Substitutions in a minibinder against a Shewanella orphan protein

The target was an orphan protein from Shewanella, or possibly one domain of it. Its site combined helices rich in arginine and lysine with neighbouring loops.

Target sequence: MIGTQQASTCFYLPTPPELTEKWSHLDVDATQALIELNGNHWRKVLTIMAKIVVKEQDWRQYRDRHLLKQGESIAIGANNLCREAQLHIICGKKSADDLNLDSAEFVPLDMQGTSLLKHPNKDIYLCPYLDYRQFPNIQINLLRQALGLAPLN

Starting 79-residue minibinder: QKLSAKTKKIKKIILEEMKKAYKKNNFKGGEELDKKLREVAKKVLKKYSGIDSIDDDSFDELLQEFYDEVSSSSSSSSQ

A model of the two together, with the target as the first chain:
């Protein structure tokens, strides 16, 4: 688990980042340090996470200053949903498979065959990998709309 | 390296050049394409504003806009 166990939103990813022993999600520069160590892949992951959850327009400030400190956590290769979270964002088929989630039980957010699916009764979302090609801004804004958030400009 | 409202024309040129590079790559997205798209952005910025580099976040915004414009169907995983 990366971030706080008390987070209301949990992201489920298949593989962990590289982290130093001194790294803490509470460090002032936590996300910058994670990006510097891991490169472009994790910059894209953290950017999409911030864009999904930020309540205002400035996703960059949120990513750099607030992400993973209180509101969000990342569960890697998890087999069970995080009990403390209210919102569960399942990223990629491997994460959904590890949780034994059957996509047939979920409903698409958009009739155009989007890769975004929502559980009919719970705040559980099946999403693509956190990558710009698979999760472009139009899909991020579709998810934000489902979460009751304004689209990012 | 932030693009201002004054540079909206340059951004449009960058996106069009990115689309040409995408076509040359047989419409295949992925990390290799992303690297080519960054070089396209740098070349246009150097030509029109003399800037030799583009920071990661500014490029990521262009890249996301590019994928928005070309995204009409799902493609292969890039993991």
């Amino acid at each position: 688990m990366i971030g706080t166990q008390q987070a209301s939103t949990c992201f489920y990813l298949p593989t962990p980042p590289e982290l130093t022993e001194k790294w803490s999600h509470l460090d002032v520069d936590a996300t910058q340090a994670l990006i510097e160590l891991n490169g472009n892949h994790w910059r894209k992951v953290l950017t999409i996470m911030a864009k999904i959850v930020v309540k205002e327009q400035d996703w960059r400030q949120y990513r750099d200053r607030h992400l993973l400190k209180q509101g969000e956590s990342i569960a890697i290769g998890a087999n069970n949903l995080c009990r403390e979270a209210q919102l569960h964002i399942i990223c990629g088929k491997k994460s959904a498979d590890d949780l034994n989630l059957d996509s047939a039980e979920f409903v698409p957010l958009d009739m155009q065959g989007t890769s975004l699916l929502k559980h009919p009764n719970k705040d559980i979302y099946l999403c693509p990998y956190l990558d710009y090609r698979q999760f472009p801004n139009i899909q991020i804004n579709l998810l934000r709309q489902a979460l009751g958030l304004a689209p990012l400009n | 390296q932030k693009l201002s409202a004054k540079t909206k024309k340059i951004k449009k040129i960058i996106l069009e050049e990115m689309k040409k590079a995408y076509k040359k790559n047989n419409f295949k997205g992925g990390e290799e394409l992303d690297k080519k798209l960054r070089e396209v952005a740098k070349k246009v910025l150097k030509k029109y504003s003399g800037i030799d580099s583009i920071d990661d976040d500014s490029f990521d915004e262009l890249l996301q806009e590019f994928y928005d414009e070309v995204s009409s169907s799902s493609s292969s995983s890039s993991q």

Every structure and binding effect described here was predicted by computation, not measured. Each step changed the binder, starting from the best design so far, called the baseline.

Step 1 was D57K, in binder helix 3, where the aspartate formed salt bridges with target R60 and R63. Introducing it brought a decline in predicted binding. The lysine still lay against R60, but the pose shifted, probably because a positive charge now faced both arginines. D57 was kept.

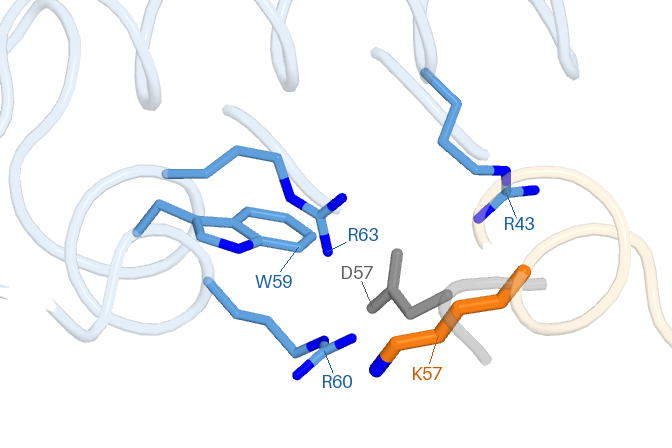
D57K near target R43, W59, R60 and R63, with the old side chain gray, the new one orange and target residues blue. The close-ups each come from a single predicted structure, whose polar contacts are dashed; the discussion ignores those that don't recur across predictions.

Step 2 was G29W, at a binder loop glycine that only grazed target R133. Applied to the baseline, it disfavored modelled binding and was dropped. The tryptophan did rest against R133, so the contacts did not explain the loss; the loop may have accommodated so large a ring poorly.

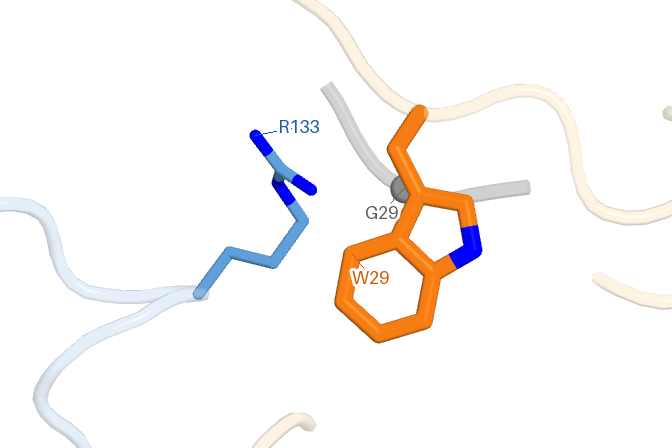
G29W beside target R133.

Step 3 paired G29T, at the same glycine near target R133, with V70L, at a helix 3 valine with no lasting target contact. The pair was predicted to make a better binder, and both entered the baseline. T29 still only brushed R133, and L70 gained no steady contact. The benefit may have arisen within the binder's own fold, and neither substitution could be credited alone.

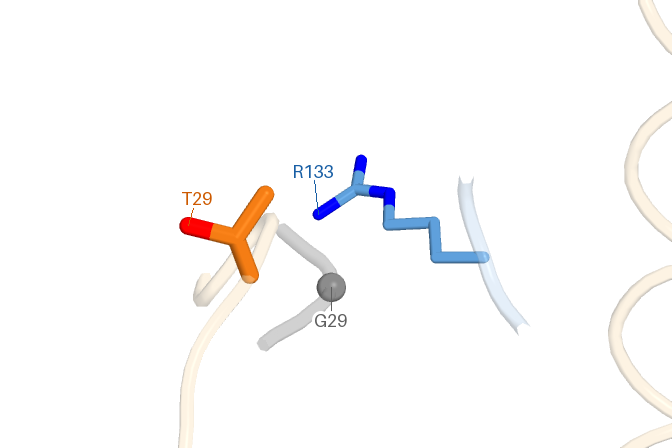
G29T beside target R133.

Step 4 was D34E, in binder helix 2, where the aspartate formed a salt bridge with target K44. The result was an improvement in predicted binding, and E34 was carried forward. The glutamate kept the bridge, although it also approached the negative charge of target D131. Its extra methylene may have let it reach K44 more comfortably.

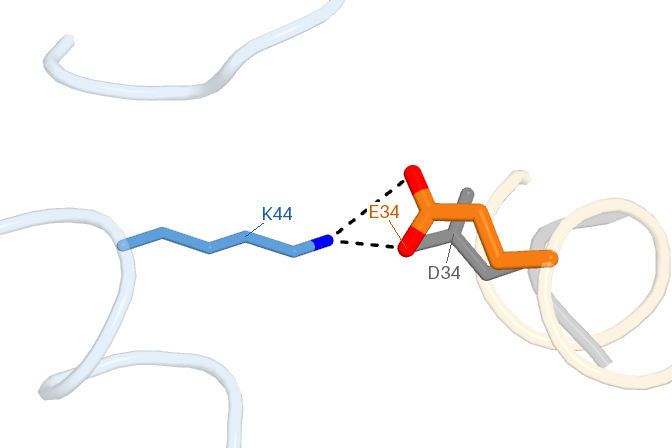
D34E beside target K44.

Step 5 combined E61F and Y67F in helix 3. In this baseline, E61 paired with target K51 and leaned on W59, while binder Y67 lay against target Y132 and R133. Together the substitutions strongly disfavored computed binding and were discarded. F67 kept both neighbours, but F61 had no stable contact, and binder D68 lost its hydrogen bond to the backbone of target I138. Disengagement at position 61 was a plausible cause, though the missing tyrosine hydroxyl could also have mattered.

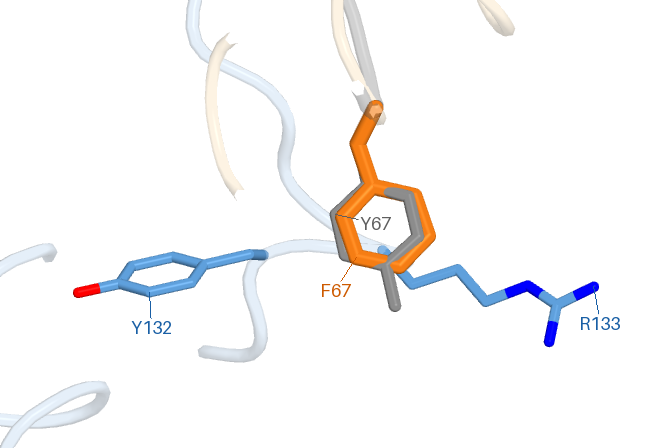
Y67F with target Y132 and R133.

Step 6 combined E34Y, at the partner of target K44, with Q64F, at a helix 3 glutamine that hydrogen-bonded to target K51 and N137 and touched Y132. The prediction was a far poorer binder, so the baseline stood. Y34 only skimmed the target, while F64 contacted target T47, I48, Y132, P136 and N137. Broader packing apparently could not replace the salt bridge and hydrogen bonds, although the two losses could not be separated.

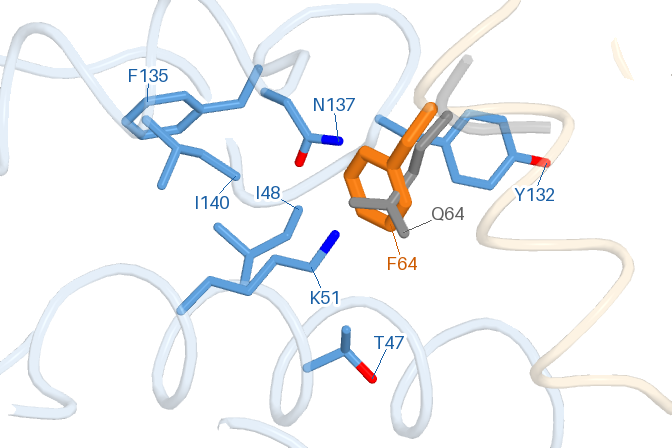
Q64F among target T47, I48, K51, Y132, F135, N137 and I140.

Step 7 was L63F, at a helix 3 leucine resting on target Y132. It produced a steep decline in predicted binding and was dropped. The phenylalanine still met Y132, but the binder shifted, and target R43 traded its salt bridge with binder D56 for one with D57. A hydrogen bond from Y22, in binder helix 1, to target R133 also disappeared. The rigid ring was probably too bulky for the leucine's space.

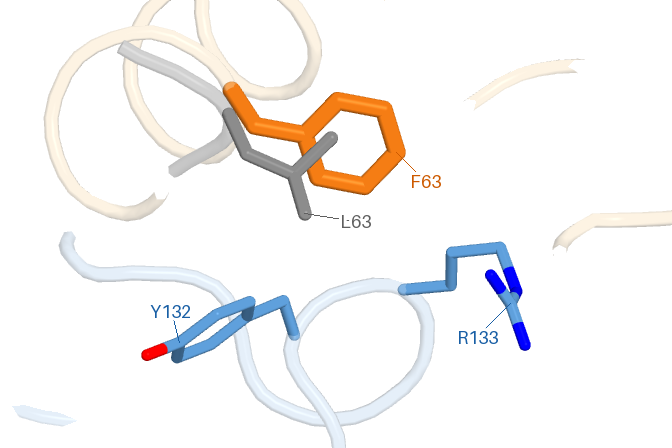
L63F with target Y132 and R133.

Step 8 joined D57I, at the aspartate bridging target R60 and R63, with Q64L, at the glutamine bonded to target K51 and N137. Applied to the baseline, they heavily disfavored modelled binding, and neither was kept. I57 lay against R60, and L64 against target K51, Y132, P136 and N137, but neither side chain could make polar bonds. Hydrocarbon seemed a poor match for these charged and polar partners, with each substitution's share unresolved.

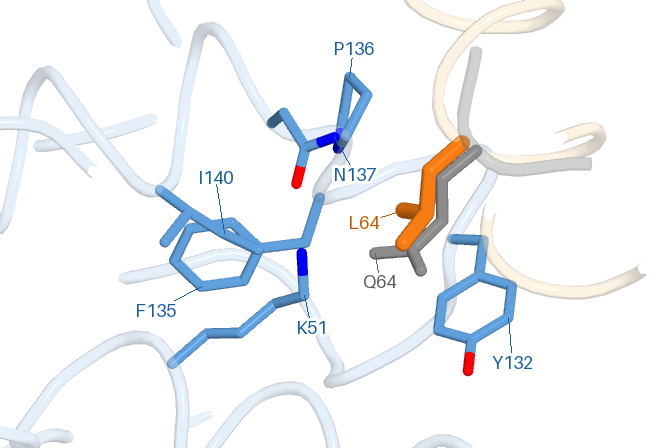
Q64L among target K51, Y132, F135, P136, N137 and I140.

Step 9 was E61Q, at the glutamate that paired with target K51 and touched W59. It was predicted to leave binding about unchanged, and E61 stayed. The glutamine hydrogen-bonded to K51 and still rested on W59, suggesting that a polar side chain of this length sufficed without the charge.

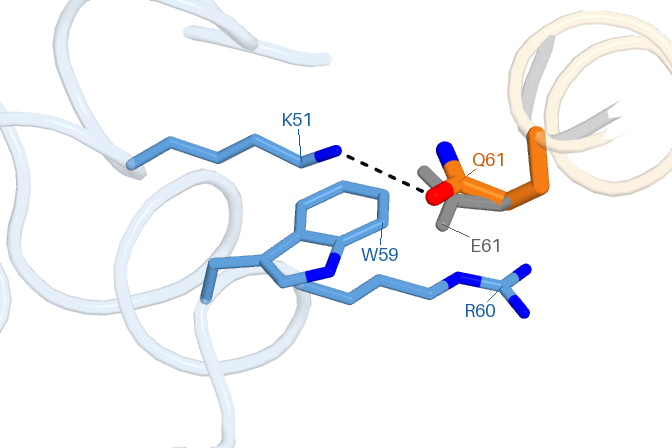
E61Q near target K51, W59 and R60.

Step 10 was S72K, at a helix 3 serine in glancing contact with target I138. Introducing it gave no real shift in predicted binding, and it was not adopted. The lysine found no steady partner, as might be expected at the edge of an interface. The bond from binder Y22 to target R133 was lost at little apparent cost.

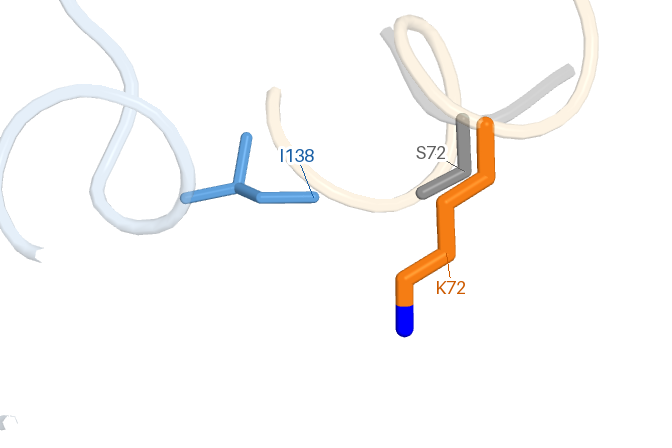
S72K beside target I138.

Step 11 combined D57K, at the partner of target R60 and R63, with D60S. Binder D60, in helix 3, formed a salt bridge with target R43 and both touched and hydrogen-bonded to target Y132. The pair strongly disfavored predicted binding and was rejected. The binder could not be placed reliably, so its new contacts were unknown. The loss exceeded that from D57K in the earlier baseline, which suggested a contribution from D60.

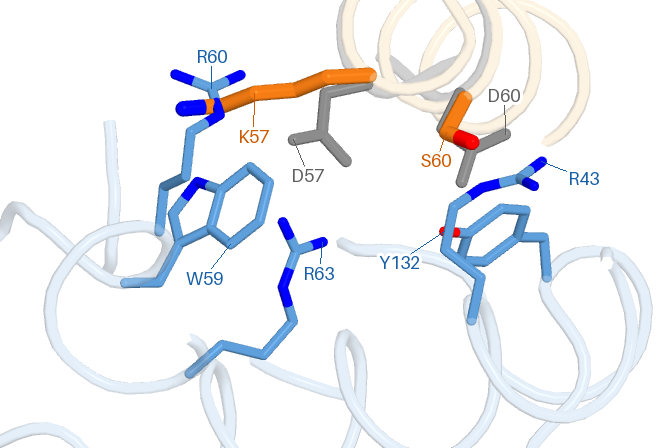
D57K and D60S, laid onto the earlier design's pose, near target R43, W59, R60, R63 and Y132.

Step 12 paired D60S, at the partner of target R43 and Y132, with Y67I, at the ring lying on target Y132 and R133. The variant was predicted to be a much poorer binder and was set aside. Again no trustworthy pose emerged. Removing the carboxylate and the ring together may have undermined the interface around Y132.

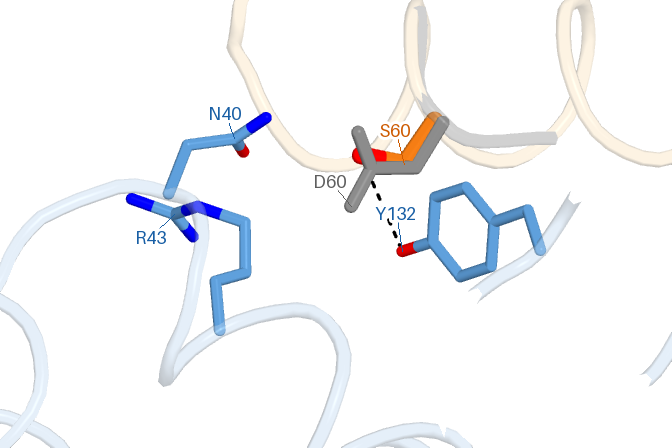
D60S near target N40, R43 and Y132.

Step 13 was D60R alone, reversing the charge that faced target R43 and Y132. A large decline in computed binding followed, and D60 remained. The pose was too uncertain to read contacts from, but a long, positive side chain would probably have repelled R43 and crowded Y132.

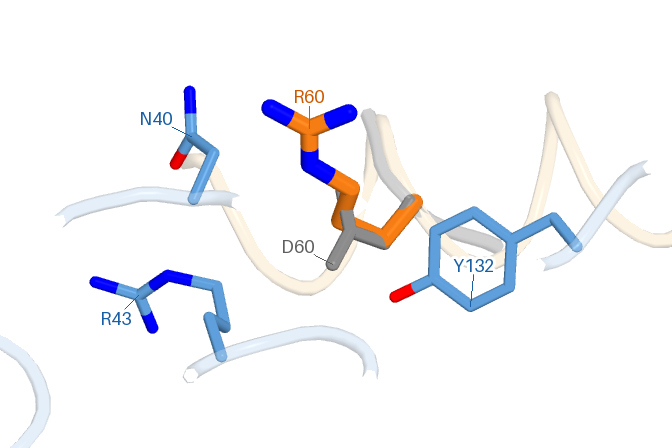
D60R near target N40, R43 and Y132.

Step 14 combined D56L and F66Y in helix 3. D56 lay against target R43 in a salt bridge, while binder F66 had no persistent target contact. The substitutions disfavored modelled binding and were dropped. L56 still touched R43 without the bridge, Y66 gained no steady partner, and binder Y22 lost its bond to target R133. Either a greasy side chain beside the arginine or a new hydroxyl within the binder could have been responsible.

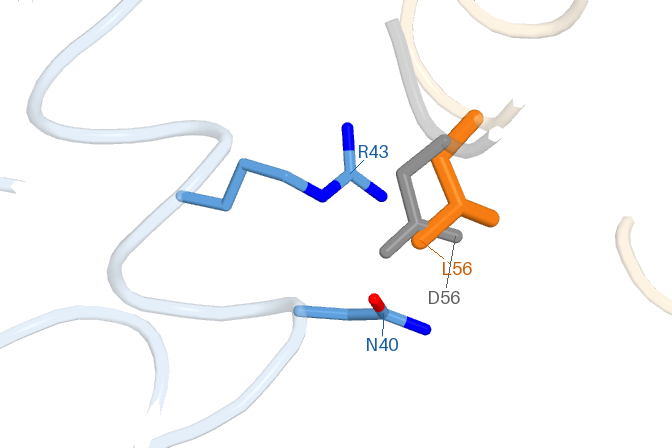
D56L with target N40 and R43.

Step 15 was S71Y, at a helix 3 serine that scarcely reached target P136. Against the baseline, it was predicted to give a better binder, and it was carried forward. The tyrosine lay against target P136, I138 and Q139 and hydrogen-bonded to Q139. Its ring probably covered surface that serine was too short to reach, while still offering a hydroxyl.

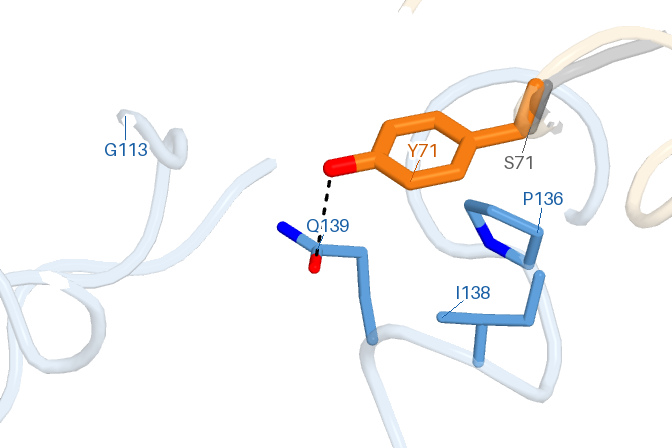
S71Y among target G113, P136, I138 and Q139.

Step 16 was D56N, at an aspartate paired with target R43. It brought no appreciable shift in predicted binding, and D56 was retained. The asparagine stayed against R43 without a salt bridge. That bridge therefore seemed dispensable, and its loss alone was unlikely to explain step 14.

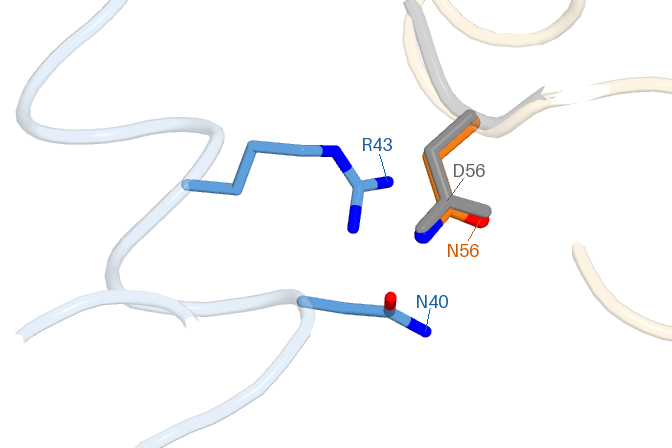
D56N with target N40 and R43.

Step 17 was D60T, at the aspartate bonded to target R43 and Y132. Applied to the baseline, it strongly disfavored computed binding and was rejected. The threonine touched Y132 but made neither the salt bridge nor the hydrogen bond. Binder D57 picked up a bridge to R43, apparently without compensating, which suggested that the carboxylate was needed at position 60 itself.

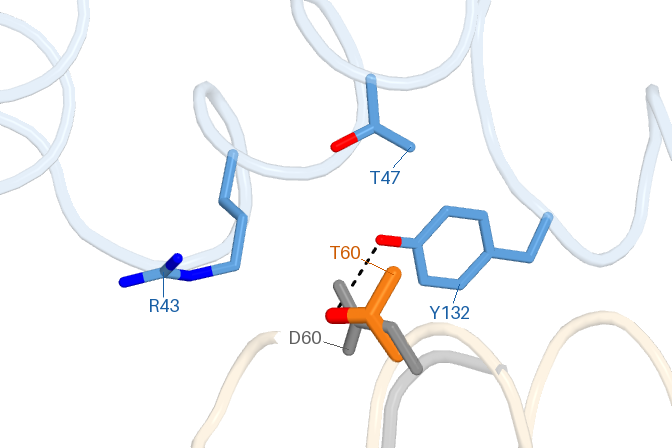
D60T near target R43, T47 and Y132.

The best design came from step 15 and carried G29T, D34E, V70L and S71Y. It was predicted to bind far better than the start, with a confidently modelled interface.

Final sequence: QKLSAKTKKIKKIILEEMKKAYKKNNFKTGEELEKKLREVAKKVLKKYSGIDSIDDDSFDELLQEFYDELYSSSSSSSQ

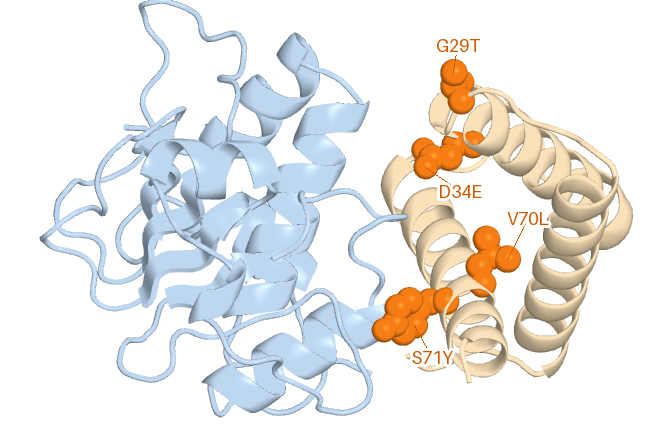
The final complex, with the target pale blue, the binder pale orange and side chains that differ from the start as orange spheres.

Overall, the predictions favored a binder whose helix 3 presented acidic side chains to the target's basic patch. Binder D60, facing target R43 and Y132, and binder D57, facing target R60 and R63, appeared most important, as every variant that replaced either fared worse. In helix 2, glutamate was preferred to aspartate at position 34, opposite target K44. Binder positions 56 and 61 accepted either an acid or its matching amide.

Around target Y132, the predictions favored leucine over phenylalanine at binder position 63. They also supported keeping the binder's hydrogen-bonding Q64 and aromatic Y67, though only through paired substitutions. Binder D68, never varied, bonded to the backbone of target N137 and I138, and tyrosine at binder position 71 extended the interface over target P136, I138 and Q139. Binder T29 and L70 helped as a pair, with little direct contact. The changes to avoid, by these predictions, were positive charge at binder positions 57 and 60, hydrophobic replacements for polar interface residues, and bulky rings at positions 29 and 63.